# Side-chain changes in a minibinder for an Apple domain-containing protein

The target, from an Apple domain-containing protein of Capitella teleta: MFRFAFLLSLVVKIGAMRLQTAQSFSQFQLDSPVLSESLLSSKIECVVRCTQTDNCAAVDVTQKSSSVLCKLRDKIQASTPVLLVTNPSTQQFILGKHTWKFISHADTCIRDLNDIVLYGISLDECKAACENERTFFCRTVEWKPATSNNPIQNCHLSRDWKDSVPADAWRNPCHITGFDLYERVYVN

The starting 92-residue minibinder: MKIDNVELSPEDLDQLKQLIKKRNENPDYIVIFTIDDDDDDDDTPDEIQFAIDDDDDTFFVYFKRGGEVIYPEYKLSLEQLENILKKYRKDQ

The site on the target comprised a strand from Arg18 to Ser24, the loop from Lys13 to Met17 before it, and a helix bearing Ile44, Val47, Val48, Thr51 and Gln52, with Arg134 nearby. All structures and outcomes here were predicted by a model, not measured.

Each step mutated the binder and was compared with the template, meaning the best design up to that point. The starting design had no reliably predicted placement on the target.

## The binder's sheet, loops and first helix

Step 1 combined p.Phe33Ser in the first strand with p.Asp53Asn in a loop, and was expected to hurt. The pair removed an aromatic ring and a charge, but neither design docked reliably, so contacts offered no explanation.

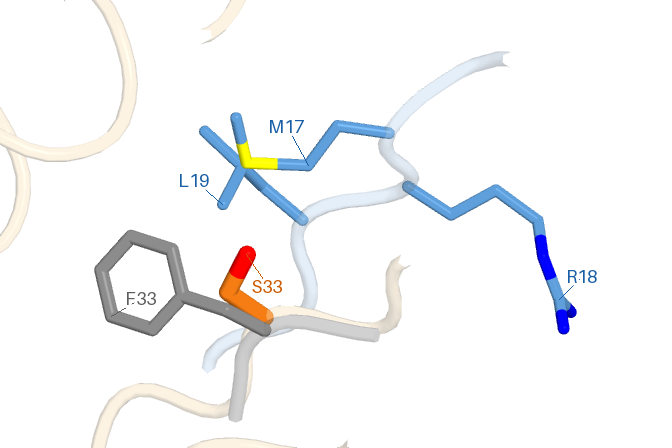
The p.Phe33Ser mutation near target Met17, Arg18 and Leu19, with the old side chain gray, the new one orange and target residues blue. Only one of the repeated predictions is pictured each time, with dashes for its possible hydrogen bonds; the discussion ignores those that don't recur across predictions.

In step 2, p.Ile32Glu, p.Phe33Arg and p.Phe60Leu were together inferior by the score. Placement remained uncertain, though charging two hydrophobic strand positions may have been costly.

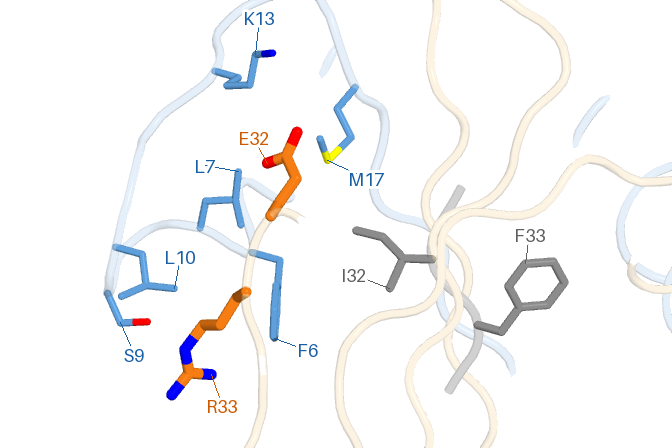
The p.Ile32Glu and p.Phe33Arg mutations, with target residues including Leu10, Lys13 and Met17.

Step 3 made p.Gln49Tyr in the second strand and gave what was expected to be a weaker binder. There was still no dependable interface to interpret.

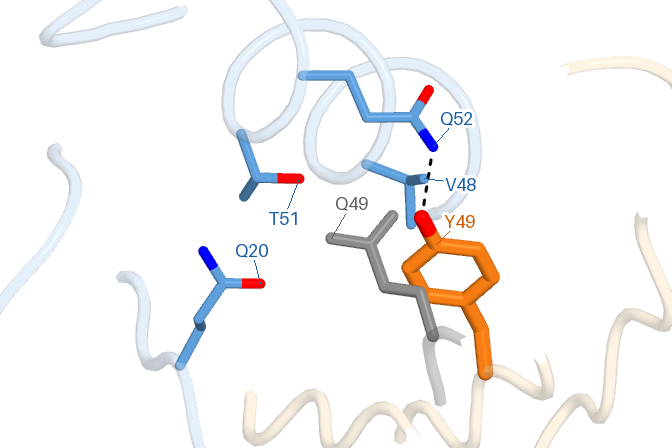
The p.Gln49Tyr mutation, with target Gln20, Val48, Thr51 and Gln52.

In step 4, p.Asp12Tyr in the first helix left the score essentially unchanged. Trading an acid for a ring did not settle the placement.

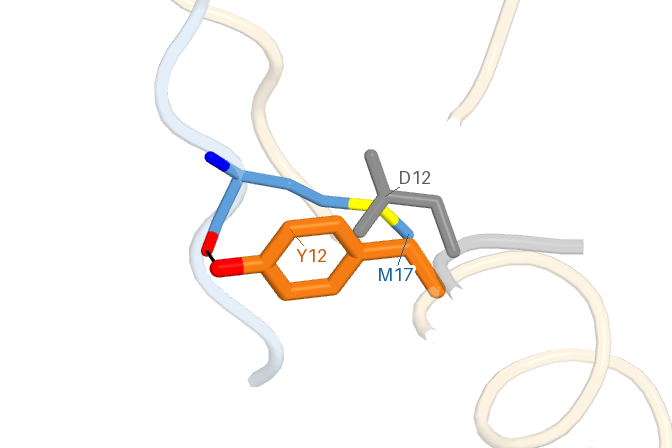
The p.Asp12Tyr mutation, with target Met17.

Step 5 brought p.Glu47Tyr in the second strand and p.Asp53Trp and p.Val69Ser in loops, and was expected neither to help nor to hurt. Docking stayed uncertain, and the starting design remained the template.

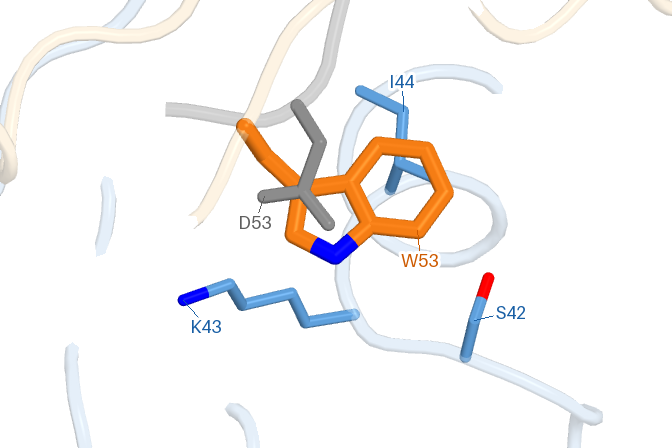
The p.Asp53Trp mutation, with target Ser42, Lys43 and Ile44.

## The first strand and the loop before it

Step 6, p.Tyr29Asp, was expected to help greatly. Where the tyrosine design had no trustworthy placement, binder Asp29 now lay against target Thr21 and Gln23, hydrogen-bonded to the backbone of Ser24 and formed a salt bridge with Arg134. A short carboxylate can accept a backbone hydrogen bond while pairing with a positive charge, which plausibly anchored this loop. This design became the template.

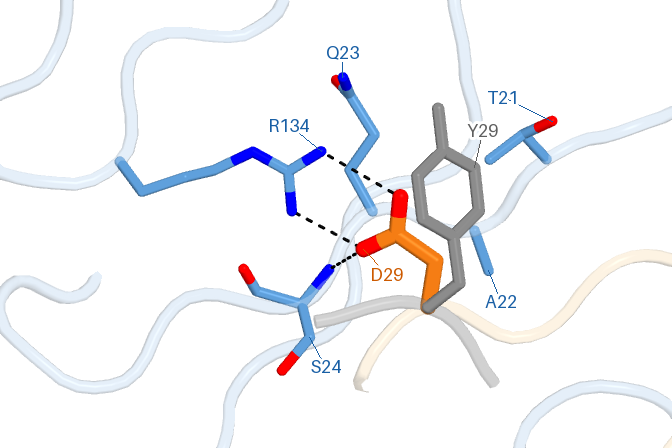
The p.Tyr29Asp mutation, with target Thr21, Gln23, Ser24 and Arg134.

Step 7 paired p.Val31Ala with p.Phe33Leu and was superior by the score. Binder Val31 had rested on target Leu19, and Phe33 on target Met17. Their smaller replacements made only light contact, Ala31 with target Gln20 and Leu33 with target Met17, Arg18 and Leu19. The binder shifted, bringing its Gln15 onto target Met17, while its Asp36 stopped packing against target Ala16. Less bulk may have let the strand seat better, but neither mutation was tested alone. Both were carried forward.

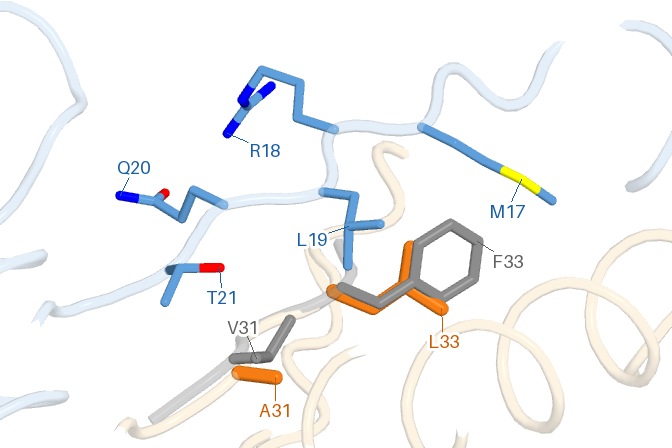
The p.Val31Ala and p.Phe33Leu mutations, with target Met17 through Thr21.

## Contacts along the target's helix, strand and loop

With p.Phe60Asp in the third strand, step 8 was expected to be a weaker binder. The ring had covered target Ile44, which the aspartate only grazed. The binder moved, gaining contact between its Ile32 and target Val47 and Val48, but its Tyr62 left Val48. A charged group was probably a poor partner for this hydrophobic patch.

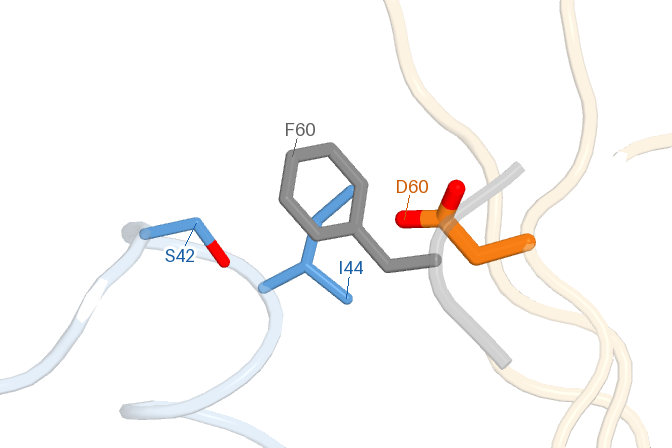
The p.Phe60Asp mutation, with target Ser42 and Ile44.

Step 9 tried p.Gln49Tyr on the current template, where it was expected to hurt badly. Binder Gln49 had hydrogen-bonded to target Thr51, whereas tyrosine bonded to Gln52. In the shifted complex, the salt bridge from binder Glu47 to target Arg18 was gone. The rigid ring may have been unable to fit where flexible glutamine had.

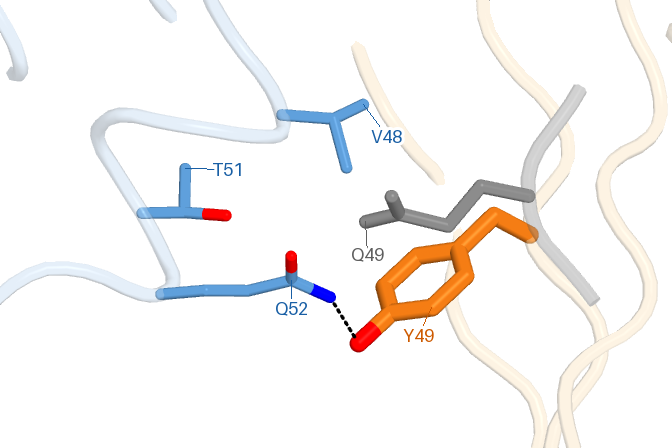
The p.Gln49Tyr mutation, with target Val48, Thr51 and Gln52.

In step 10, p.Gln15His in the first helix scored about level with the template. Despite a shift, histidine leaned on target Met17 as glutamine had, suggesting that either could supply this contact. Gln15 stayed.

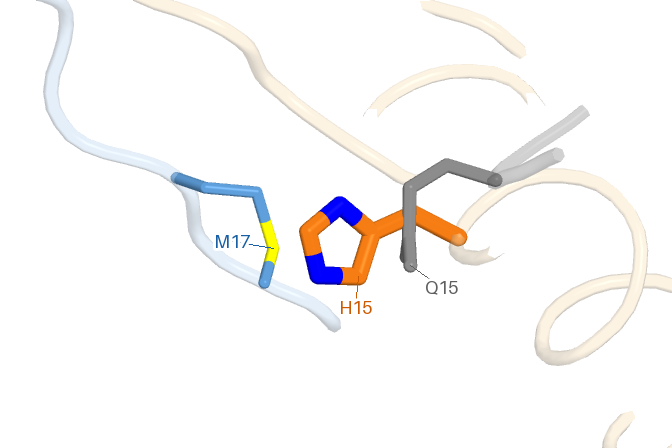
The p.Gln15His mutation, with target Met17.

Step 11, p.Thr34Leu in the first strand, was far inferior by the score. Binder Thr34 had lain against target Arg18 and shared a backbone hydrogen bond with it; with leucine, the binder no longer docked reliably. Leucine has the same backbone groups, so the likely loss was threonine's small, polar, beta-branched side chain, which favors strand geometry.

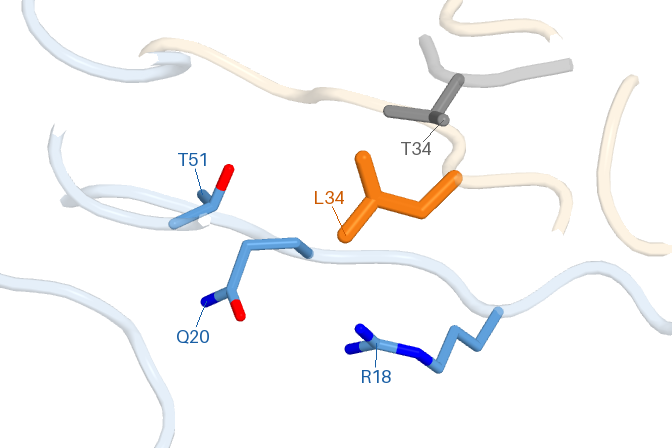
The p.Thr34Leu mutation, with target Arg18, Gln20 and Thr51.

Step 12 joined p.Gln49Tyr to the loop mutation p.Gly67Lys and was expected to hurt. Binder Tyr49 again exchanged target Thr51 for Gln52, this time also resting on Val48. Binder Gly67 had brushed target Gln52, but lysine found no lasting partner. The binder shifted, and its Asp53 left target Ile44.

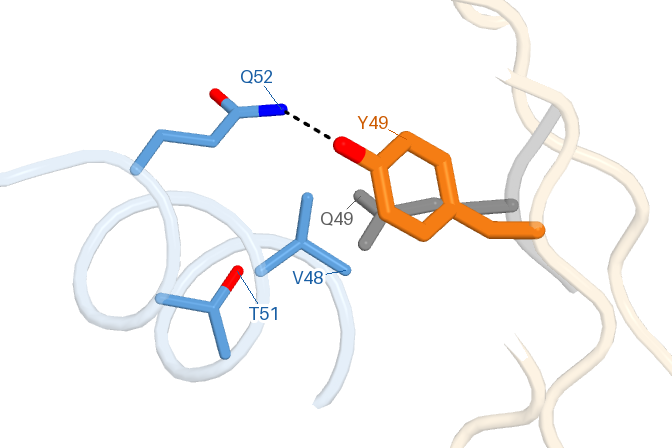
The p.Gln49Tyr mutation, with target Val48, Thr51 and Gln52.

In step 13, p.Gln18Ala, p.Asp36Glu and p.Gln49Tyr gave what was expected to be a weaker binder. Binder Ala18 skimmed target Leu19, where glutamine had made no persistent contact. Binder Glu36 kept aspartate's backbone bond to target Ala16 and salt bridge to Arg18. Binder Tyr49 again met target Val48 and Gln52 instead of Thr51, and was the likeliest cause, having hurt on its own.

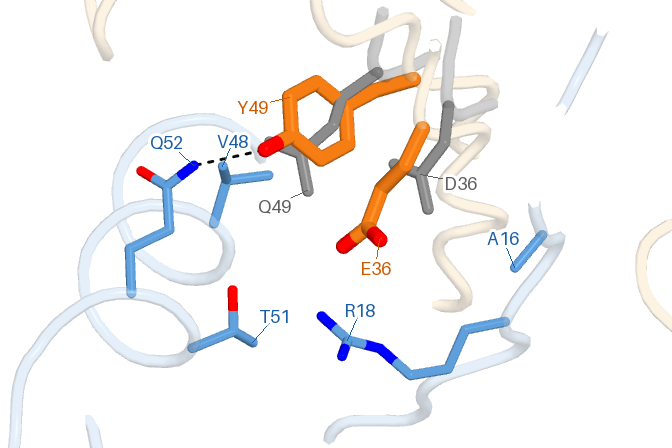
The p.Asp36Glu and p.Gln49Tyr mutations, with target Ala16, Arg18, Val48, Thr51 and Gln52.

Step 14 combined p.Ser9Val and p.Asp36Glu, both in loops, with no appreciable change in the score. Binder Val9 lost serine's faint contact with target Val12, while Glu36 preserved the links to target Ala16 and Arg18. Either acid apparently could reach the arginine. The step 7 design remained the template.

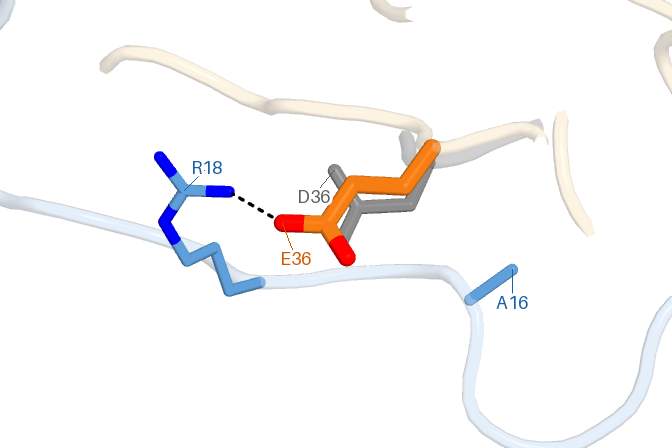
The p.Asp36Glu mutation, with target Ala16 and Arg18.

## The faces of the target strand

Step 15 introduced p.Ile32Trp, p.Asp38Trp and p.Gln92Ala, which together were expected to help. Binder Ile32 had offered a backbone hydrogen bond to target Gln20. Tryptophan kept it, added another hydrogen bond to Gln20 and spread across target Gln20, Thr21, Ala22, Val47 and Thr51. Binder Trp38 lost aspartate's light touch on target Ile14, and position 92 had no stable contact before or after.

As the binder shifted, its Thr34 bonded to target Gln20 and its Phe50 reached target Met17, although the Glu47 salt bridge to target Arg18 and the Asp36 backbone bond to target Ala16 disappeared. The broad indole of Trp32, bridging target strand and helix, was the most plausible source of the gain, though it was not isolated. All three mutations entered the template.

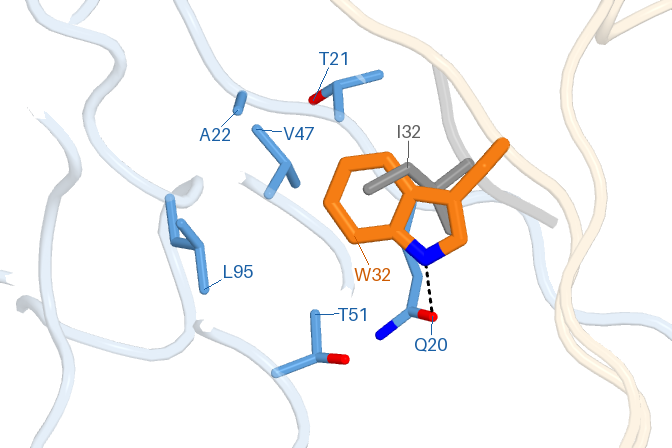
The p.Ile32Trp mutation, with target Gln20, Thr21, Ala22, Val47 and Thr51.

Step 16, p.Gln15Gly with p.Trp32Ile, was inferior by the score. Binder Ile32 retained the backbone bond to target Gln20 and touched Val47 and Val48, but lost tryptophan's wider coverage and extra hydrogen bond. Binder Gly15 scarcely reached target Met17, on which glutamine had rested. This fitted a role for Trp32, but glycine also tends to destabilize helices, so either mutation could have been responsible.

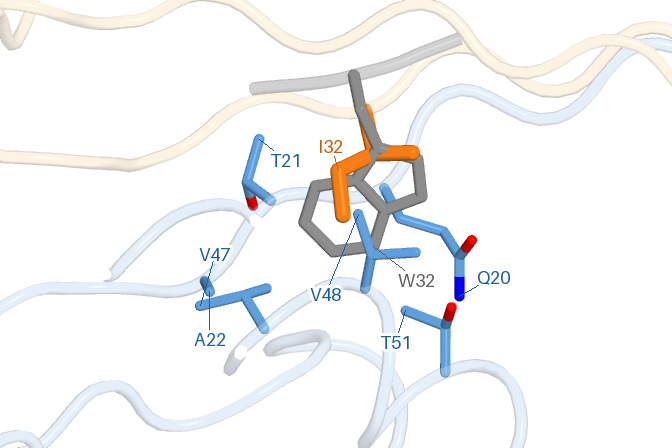
The p.Trp32Ile mutation, with target Gln20, Thr21, Ala22, Val47, Val48 and Thr51.

Step 17 made p.Leu19Ala in the first helix and p.Ile52Phe in the second strand, and was expected to be a much weaker binder. The binder's Leu19 had nestled against the target's Leu19; alanine hardly reached it, and binder Lys22 also lost contact there. Binder Phe52 gave up isoleucine's slight contact with target Ile44. Lost hydrophobic cover probably mattered, though the new ring might also have disturbed the fold.

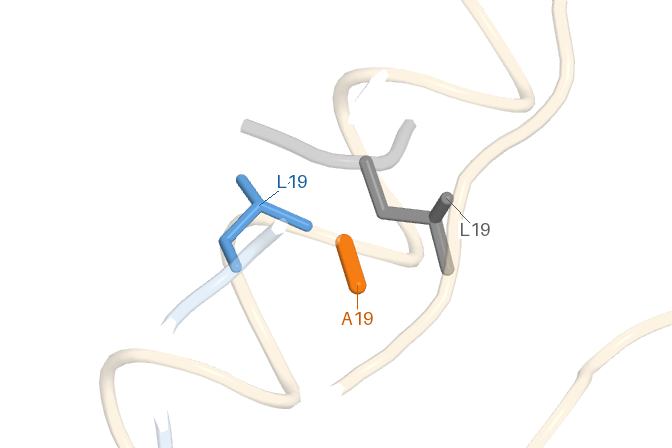
The p.Leu19Ala mutation, with target Leu19.

## The interface as a whole

The best design came from step 15 and carried p.Tyr29Asp, p.Val31Ala, p.Ile32Trp, p.Phe33Leu, p.Asp38Trp and p.Gln92Ala. It was far superior to the start by the score, with a confidently predicted interface.

Its sequence: MKIDNVELSPEDLDQLKQLIKKRNENPDDIAWLTIDDWDDDDDTPDEIQFAIDDDDDTFFVYFKRGGEVIYPEYKLSLEQLENILKKYRKDA

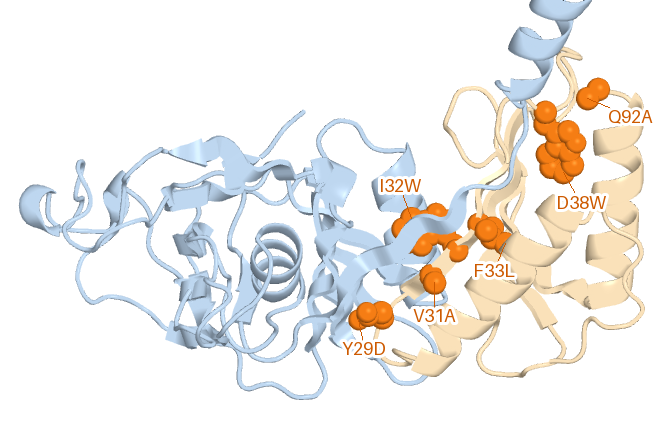
The final complex, with the target pale blue, the binder pale orange and side chains differing from the start as orange spheres.

The predictions favored a binder strand paired with the target's, with backbone bonds from binder Ile30, Trp32 and Thr34 to target Ala22, Gln20 and Arg18. Along it, they favored a large aromatic at position 32, threonine at 34 and, as a pair, smaller hydrophobic residues at 31 and 33. Acids flanked the strand: Asp29, the clearest single gain, faced target Arg134, and either aspartate or glutamate at 36 faced target Arg18.

Hydrophobic cover was also favored, with binder Phe60 and Tyr62 over target Ile44, and binder Leu19 and Leu33 over target Leu19. Glutamine or histidine at binder position 15 suited target Met17, and glutamine at 49 suited target Thr51. The predictions argued against tyrosine at binder positions 29 and 49, leucine at 34 and aspartate at 60. Less certainly, since these came with other mutations, they disfavored charges at 32 and 33 and trimming the side chains at 15 and 19.